The target is uL5, a protein of the large ribosomal subunit. Its binding site here spans several beta strands and the loops and helices on either side.

Target sequence: MLDSANYTPRLKAVYRDTIRAALKEEFGYKNDMQIPRLDKIVLNIGCGAEAVRDSKKAKSAQADLTLIAGQKAMTTTAKKSIAGFRVREEMPLGAKVTLRGDRMYEFLDRLITIAMPRIRDFRGISGKSFDGRGNYAMGLKEHLVFPEIDFDKIDENWGMDIVIATTAQTDAEAKSLLKAFNMPFNS

Starting minibinder, 91 residues: MTVEELLEDLGEYFEYGRQYRGEKYFEKFREFVKEVIRENGYGELVEILERIYDEQAKYYPEDQSPSGSLPVIYRKFAREVRELEERERNQ

Modelled complex:
């Protein structure tokens, strides 16, 4: 019988067995603690326009995000009123979840191998959306690219934002880390 | 208000901006944060923010949402503003 306690996500094993050594060679790290790693992935579904009209929309987005993440998402709320966006304090506006550890690696694998190929007219992700400190952000127009979402049962076709935080000190190191996981940068 | 208090407020507003999809809301939010900066007496910092927005906007694939860059925009802006403040304090 397989012992489920010994399970390792595919990309976590690839990082441990291949990517660390490749990055160490590429950048000449002297200390293994310098080798960049993934820190967390933050997922966000914003439904502000719809949530202003229907307060149940944030809960609907939370349920969908929970399915995608495999972990309970939280609704996001306004801390301040913003009249120009018709936002009142404490209004639920969307959903958010932070993935770490095994679930982070499993999500990244599904994003690259399943969700991204489903994006209509997909031509790669921007290589310029790094923050100068090795963190990457991207937006998806349709959350239904994830296999966990049943097109016939969704309330809305939500857009979604993904932030990948790394321990890299520079964008070049972070980009090499993500390229090693097969992130499809469009150059 | 201090620069750091402004940056804290902007951080909250950028989280709100992520809740609004589409190019229309992205541009409306861009103008809103510039006005917050000006109204608090920090109008000279708008040039920094605008340059960062323009850099990020050039590189969005059409099949991806520009709101996905808001965390990057905020973090770059906050870092540049803090660096500027440190240089002025050390003169």
């Amino acid at each position: 019988m397989l012992d489920s306690a010994n399970y390792t996500p595919r990309l976590k094993a690839v990082y441990r067995d291949t990517i660390r050594a490749a990055l160490k060679e590429e950048f000449g790290y002297k200390n293994d603690m310098q080798i960049p790693r993934l820190d967390k992935i933050v997922l966000n579904i914003g439904c502000g326009a719809e949530a202003v009209r229907d307060s149940k929309k944030a809960k609907s987005a939370q349920a969908d995000l929970t399915l995608i993440a495999g972990q309970k998402a939280m609704t996001t709320t306004a801390k301040k009123s913003i009249a120009g966006f018709r936002v009142r304090e404490e209004m639920p506006l969307g959903a958010k979840v932070t993935l770490r550890g095994d679930r982070m690696y499993e999500f990244l694998d599904r994003l690259i191998t399943i969700a991204m190929p489903r994006i209509r007219d997909f031509r790669g992700i921007s290589g310029k959306s790094f923050d100068g400190r090795g963190n990457y952000a991207m937006g998806l127009k349709e959350h239904l690219v994830f296999p966990e979402i049943d097109f016939d049962k969704i309330d809305e076709n939500w857009g979604m934002d993904i932030v990948i935080a790394t321990t890299a000190q520079t964008d070049a190191e972070a980009k090499s880390l993500l390229k090693a996981f097969n992130m499809p940068f469009n150059s | 208000m201090t620069v750091e208090e402004l940056l804290e407020d902007l951080g909250e507003y950028f989280e709100y901006g992520r809740q609004y999809r589409g190019e229309k809301y992205f541009e409306k939010f861009r103008e809103f944060v510039k006005e917050v900066i000006r109204e608090n007496g920090y109008g000279e910092l708008v040039e920094i923010l605008e340059r960062i927005y323009d850099e990020q906007a050039k590189y969005y694939p059409e099949d991806q949402s520009p709101s996905g860059s808001l965390p990057v925009i905020y973090r770059k802006f906050a870092r540049e503003v803090r660096e500027l403040e440190e240089r002025e304090r050390n003169q």

All structures and effects on binding here are computed, not measured. Each variant mutates the binder and is compared with the working design, the best one so far.

Q: What happens to binding on changing phenylalanine 32 to tryptophan and aspartate 63 to glutamate?

A: Predicted binding drops sharply. Phe32 in helix 2 originally rests against the target's Ile82 and Phe85, and loop residue Asp63 against its Ile119 and Phe122. Both replacements are larger and may fit poorly, but the variant cannot be placed reliably, so the cause is unclear.

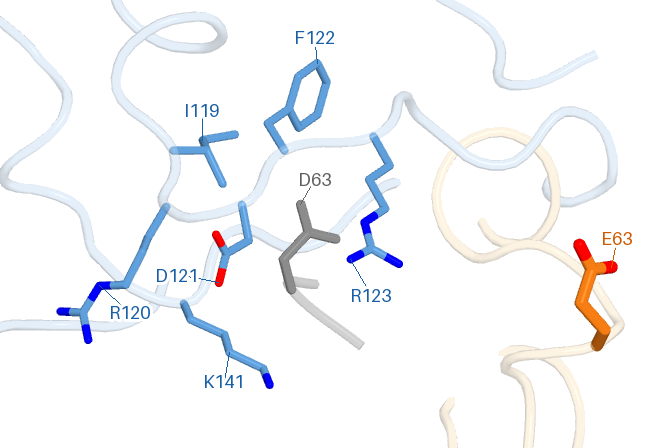
Aspartate 63 to glutamate, overlaid on the earlier pose near target Ile119 and Phe122, with the old side chain gray, the new orange and the target blue. These views use one predicted model apiece and draw its polar contacts as dashes; the discussion ignores those that don't recur across predictions.

Q: What is the impact of tyrosine 20 to phenylalanine with glutamine 64 to leucine?

A: Positive, by prediction, and both loop mutations enter the working design. Position 20 gives up a hydrogen bond to the target's Phe85 backbone but adds target Val52 and Leu93 to its packing, suggesting this greasy patch suits a plain ring. Position 64 trades a hydrogen bond to target Gly124 for contact with Gly139. Either mutation could account for the gain.

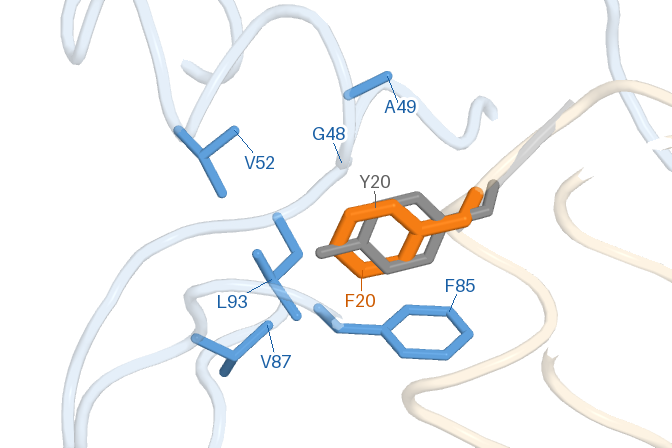
Tyrosine 20 to phenylalanine, among target Val52, Phe85, Val87 and Leu93.

Q: Weaker or stronger: the binder with serine 65 to asparagine and lysine 76 to tyrosine?

A: Weaker, as modelled. Loop residue Ser65 has no stable partner at this stage, and asparagine only grazes target Asp161. In helix 4, Tyr76 keeps the lysine's contact with target Asp131 and adds hydrogen bonds to the backbone from Phe130 to Gly132. These contacts do not explain the decline.

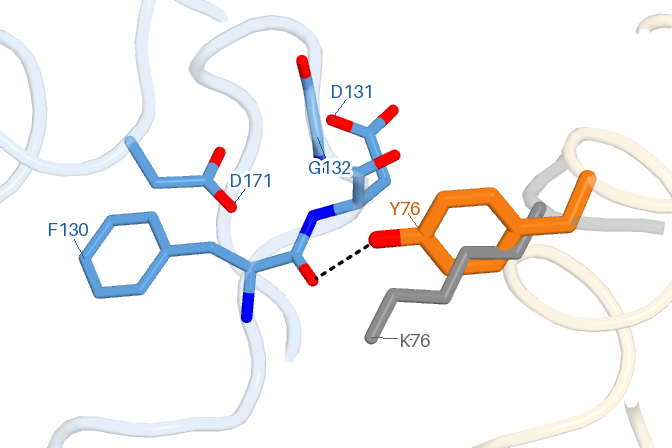
Lysine 76 to tyrosine, beside target Phe130, Asp131 and Gly132.

Q: Does arginine 18 to serine make the binder stick better?

A: No, predicted binding gets worse. Arg18 in helix 1 lies against target Asn44, and in the starting design it also forms a salt bridge with target Asp161. Serine hardly reaches either, probably because it is too short, and it offers the acid no positive charge.

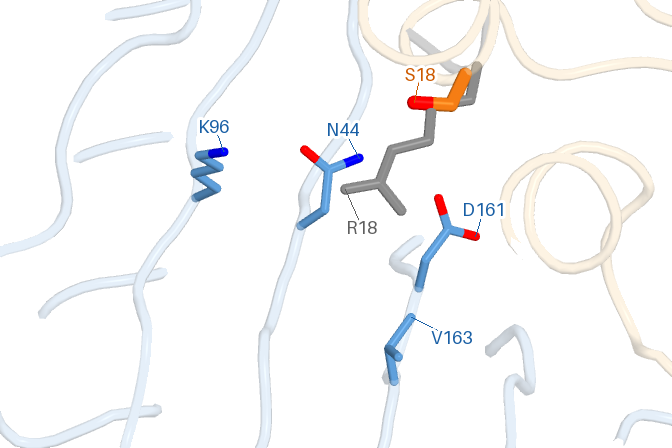
Arginine 18 to serine, near target Asn44 and Asp161.

Q: Does arginine 18 to lysine, with arginine 79 to serine, loosen the binder's hold?

A: Yes, the computed hold is greatly reduced. Lys18 keeps the charge but only brushes target Asn44. In helix 4, Ser79 ends a like-charge encounter with target Arg133, yet loses the packing there and a hydrogen bond to the Asp131 backbone. Arginine's reach may matter at either position.

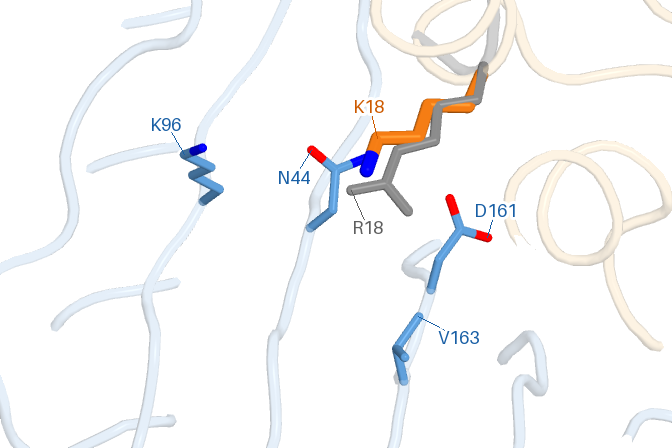
Arginine 18 to lysine, near target Asn44, Lys96 and Asp161.

Q: How does binding respond to glycine 68 to alanine plus arginine 89 to lysine?

A: It is predicted to decrease. Gly68 in helix 4 hydrogen-bonds through its backbone to target Asp161, whereas alanine touches target Met138 instead. The added methyl may prevent a close approach. Position 89 has no lasting target contact either way, though its role is not tested separately.

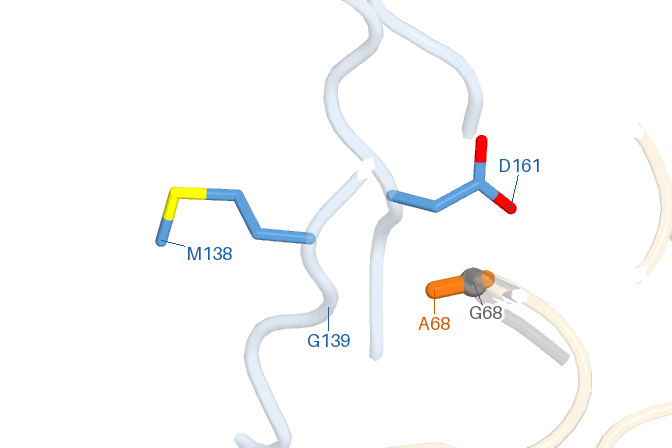
Glycine 68 to alanine, beside target Met138, Gly139 and Asp161.

Q: How would you describe the effect of arginine 21 to tyrosine and proline 71 to valine?

A: Positive, the prediction says, and both are carried forward. Loop residue Tyr21 keeps the arginine's contacts with target Gly46 and Gly159, adds Met160, and hydrogen-bonds to the backbone from Gly159 to Asp161. In helix 4, Val71 retains target Val163 and also reaches Ala137. Fuller coverage of the strands may help, through either mutation or both.

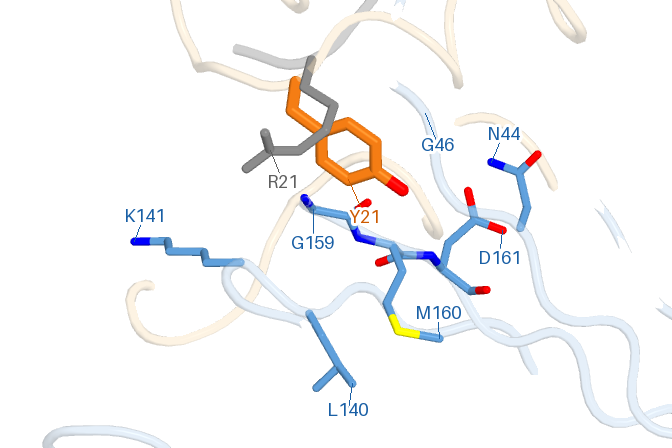
Arginine 21 to tyrosine, near target Gly46, Gly159, Met160 and Asp161.

Q: Is binding weaker or stronger with tyrosine 16 to isoleucine?

A: Stronger, as computed, so Ile16 joins the working design. This helix 1 position loses its packing and hydrogen bond with target Lys79, keeps Ala78, Ile82 and Leu93, and gains Lys80 and Val87. A branched aliphatic side chain seems to fit this largely nonpolar patch well enough to outweigh the lost bond.

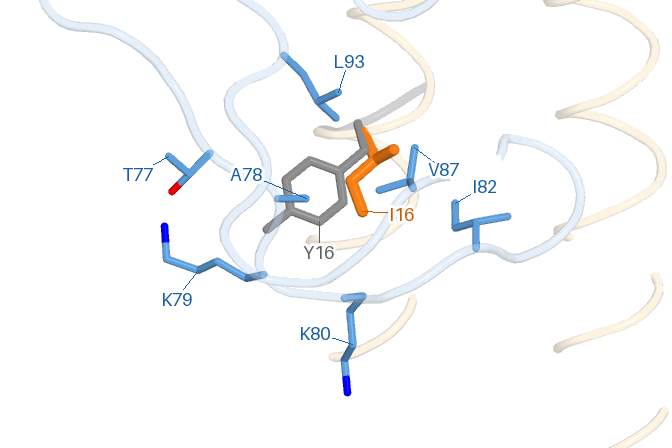
Tyrosine 16 to isoleucine, among target Ala78, Ile82, Val87 and Leu93.

Q: Does lysine 28 to methionine improve binding?

A: No, modelled binding is far worse. Lys28 in helix 2 lies against target Gly84 and Phe85 and hydrogen-bonds to the Gly84 backbone. Methionine, similar in length but lacking the amine, holds none of these contacts, and the binder shifts position. The lysine's polar tip probably anchors this edge.

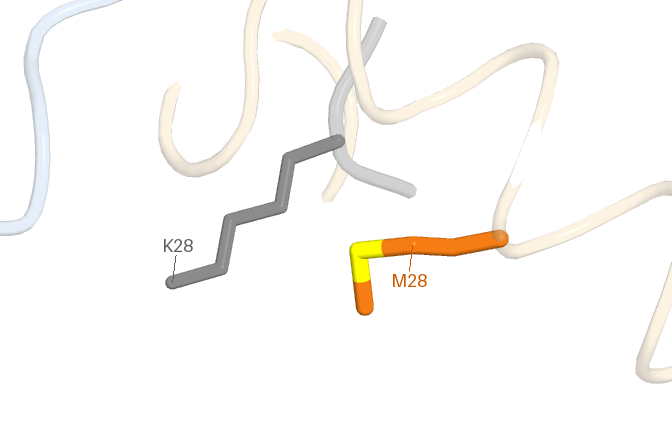
Lysine 28 to methionine, with the old binder overlaid on the new pose and no target residue close enough to draw.

Q: Do tyrosine 13 to glutamine and phenylalanine 20 to leucine reduce the binder's hold?

A: Yes, the predicted hold is much weaker. Tyr13 in helix 1 leans on target Lys80 and Ile82, which glutamine only skims. Leu20 keeps target Gly48 and Phe85 but loses Ala49, Val52 and Val87. Each mutation removes a ring, and the lost packing surface plausibly explains the drop.

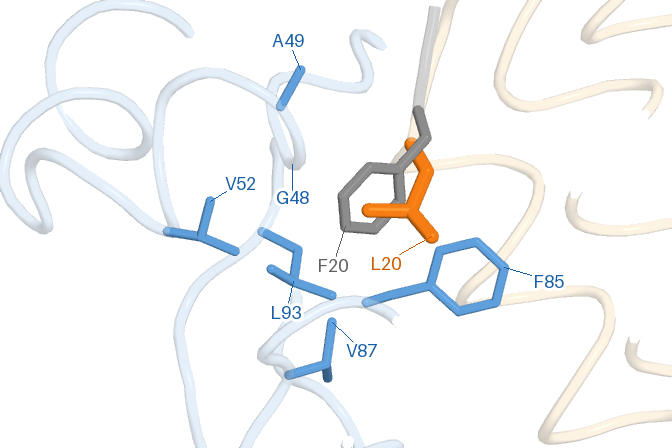
Phenylalanine 20 to leucine, near target Ala49, Val52, Phe85 and Val87.

Q: What happens when lysine 28 to methionine comes with serine 65 to tyrosine?

A: Computed binding falls steeply. In the working design, Ser65 sits against target Gly139, Leu140 and Lys141, bonding backbone to backbone with Gly139, so a ring might crowd it. However, the variant has no dependable pose, and Met28 alone already does badly, so tyrosine's share is unknown.

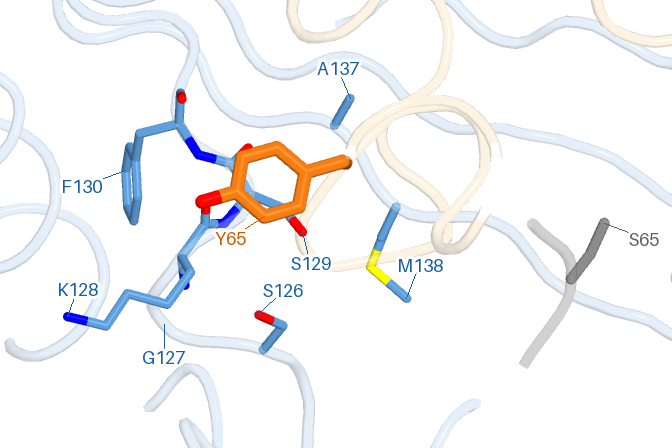
Serine 65 to tyrosine, overlaid on the earlier pose near target Ser126, Phe130 and Met138.

Q: What impact do arginine 18 to glutamine and glutamate 62 to histidine have?

A: Strongly negative, by prediction. Arg18 now has both its packing against target Asn44 and its salt bridge to Asp161, and neutral glutamine scarcely meets either. In the binder's loop, His62 loses a backbone hydrogen bond to target Lys141. The result fits a preference for arginine at 18, although histidine may contribute.

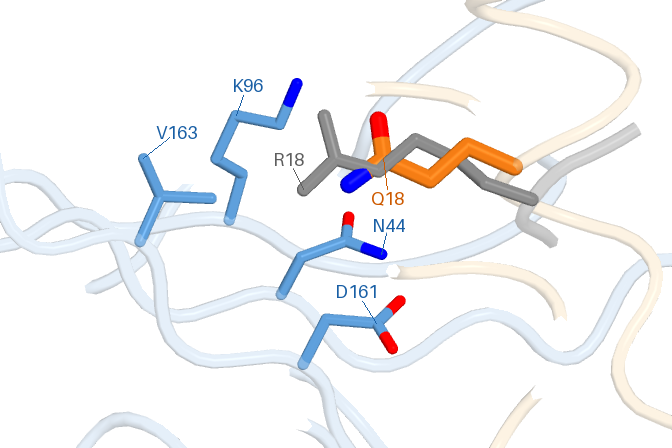
Arginine 18 to glutamine, near target Asn44, Asp161 and Val163.

Q: Weaker or stronger: aspartate 9 to glutamine together with arginine 75 to isoleucine?

A: Much weaker, as modelled. Asp9 in helix 1 forms a salt bridge with target Lys80, as Arg75 in helix 4 does with target Asp131. Gln9 loses its partner, while Ile75 still touches Asp131 but cannot pair with its charge. Charge matching probably matters at one or both sites.

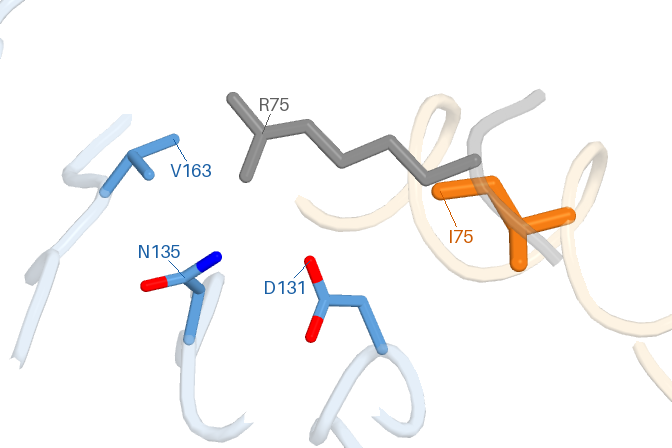
Arginine 75 to isoleucine, beside target Asp131, Asn135 and Val163.

Q: Does the binder stick better with phenylalanine 32 to aspartate?

A: No, it is expected to bind far worse. Phe32 covers target Ile82, and the short, charged aspartate makes no consistent contact. The salt bridge from binder Asp9 to target Lys80 also disappears, hinting that the ring supports the neighbouring interface.

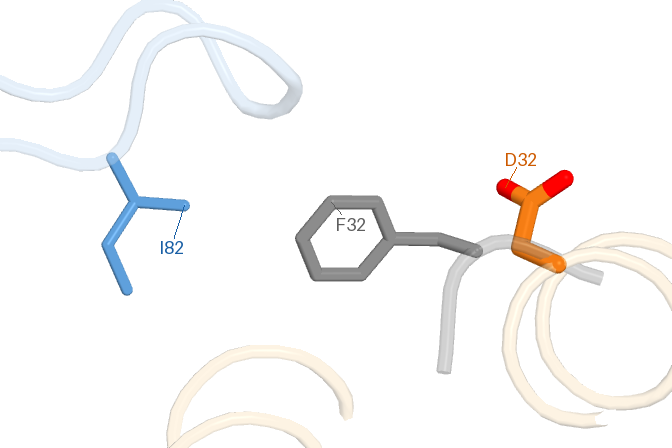
Phenylalanine 32 to aspartate, near target Ile82.

Q: Is the hold reduced by leucine 64 to isoleucine and serine 67 to alanine?

A: Yes, the predicted loss is large. Leu64 by now nestles against target Ile119, Phe122 and Ile125, while isoleucine makes only glancing contacts, and binder Ser65 loses packing too. Branching nearer the backbone may suit this loop poorly. Ser67 in helix 4 only brushes target Met160 and Asp161, and alanine loses even that, so it may share the cost.

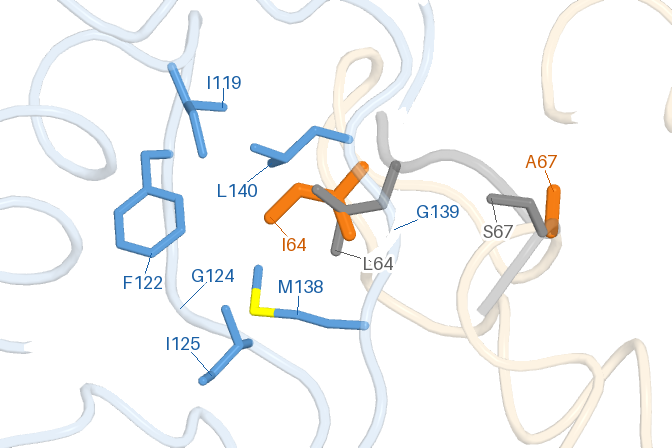
Leucine 64 to isoleucine and serine 67 to alanine, near target Ile119, Phe122, Ile125 and Gly139.

The best design overall carries Ile16, Phe20, Tyr21, Leu64 and Val71, and is predicted to bind far better than the start, with a confidently modelled interface.

Final sequence: MTVEELLEDLGEYFEIGRQFYGEKYFEKFREFVKEVIRENGYGELVEILERIYDEQAKYYPEDLSPSGSLVVIYRKFAREVRELEERERNQ

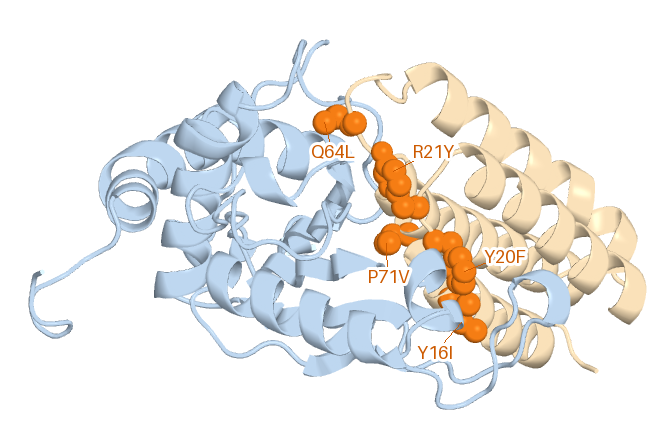
The final complex, with the target pale blue, the binder pale orange and side chains that differ from the start as orange spheres.

For this target, the predictions favor nonpolar cover over its Val52, Ile82, Phe85, Val87 and Leu93. The binder supplies it with a branched aliphatic residue at 16 and aromatic rings at 13, 20 and 32. Elsewhere, Leu64 meets the target's Ile119, Phe122 and Ile125, Val71 meets its Val163, and Tyr21 ends up against its Lys141, though these binder residues are only tested alongside other mutations.

Around that packing, the predictions favor specific polar partners: Arg18 for target Asn44 and Asp161, and Lys28 for the target's Gly84 backbone. Paired mutations also suggest keeping Asp9 opposite target Lys80, Arg75 and Arg79 by target Asp131, and small residues at 65 and 68, where the binder's backbone comes close.

The clearest things to avoid are shortening Arg18, removing the amine of Lys28 and putting an acid in place of Phe32. Even conservative swaps deserve caution, and extra hydrogen bonds do not by themselves ensure better predicted binding.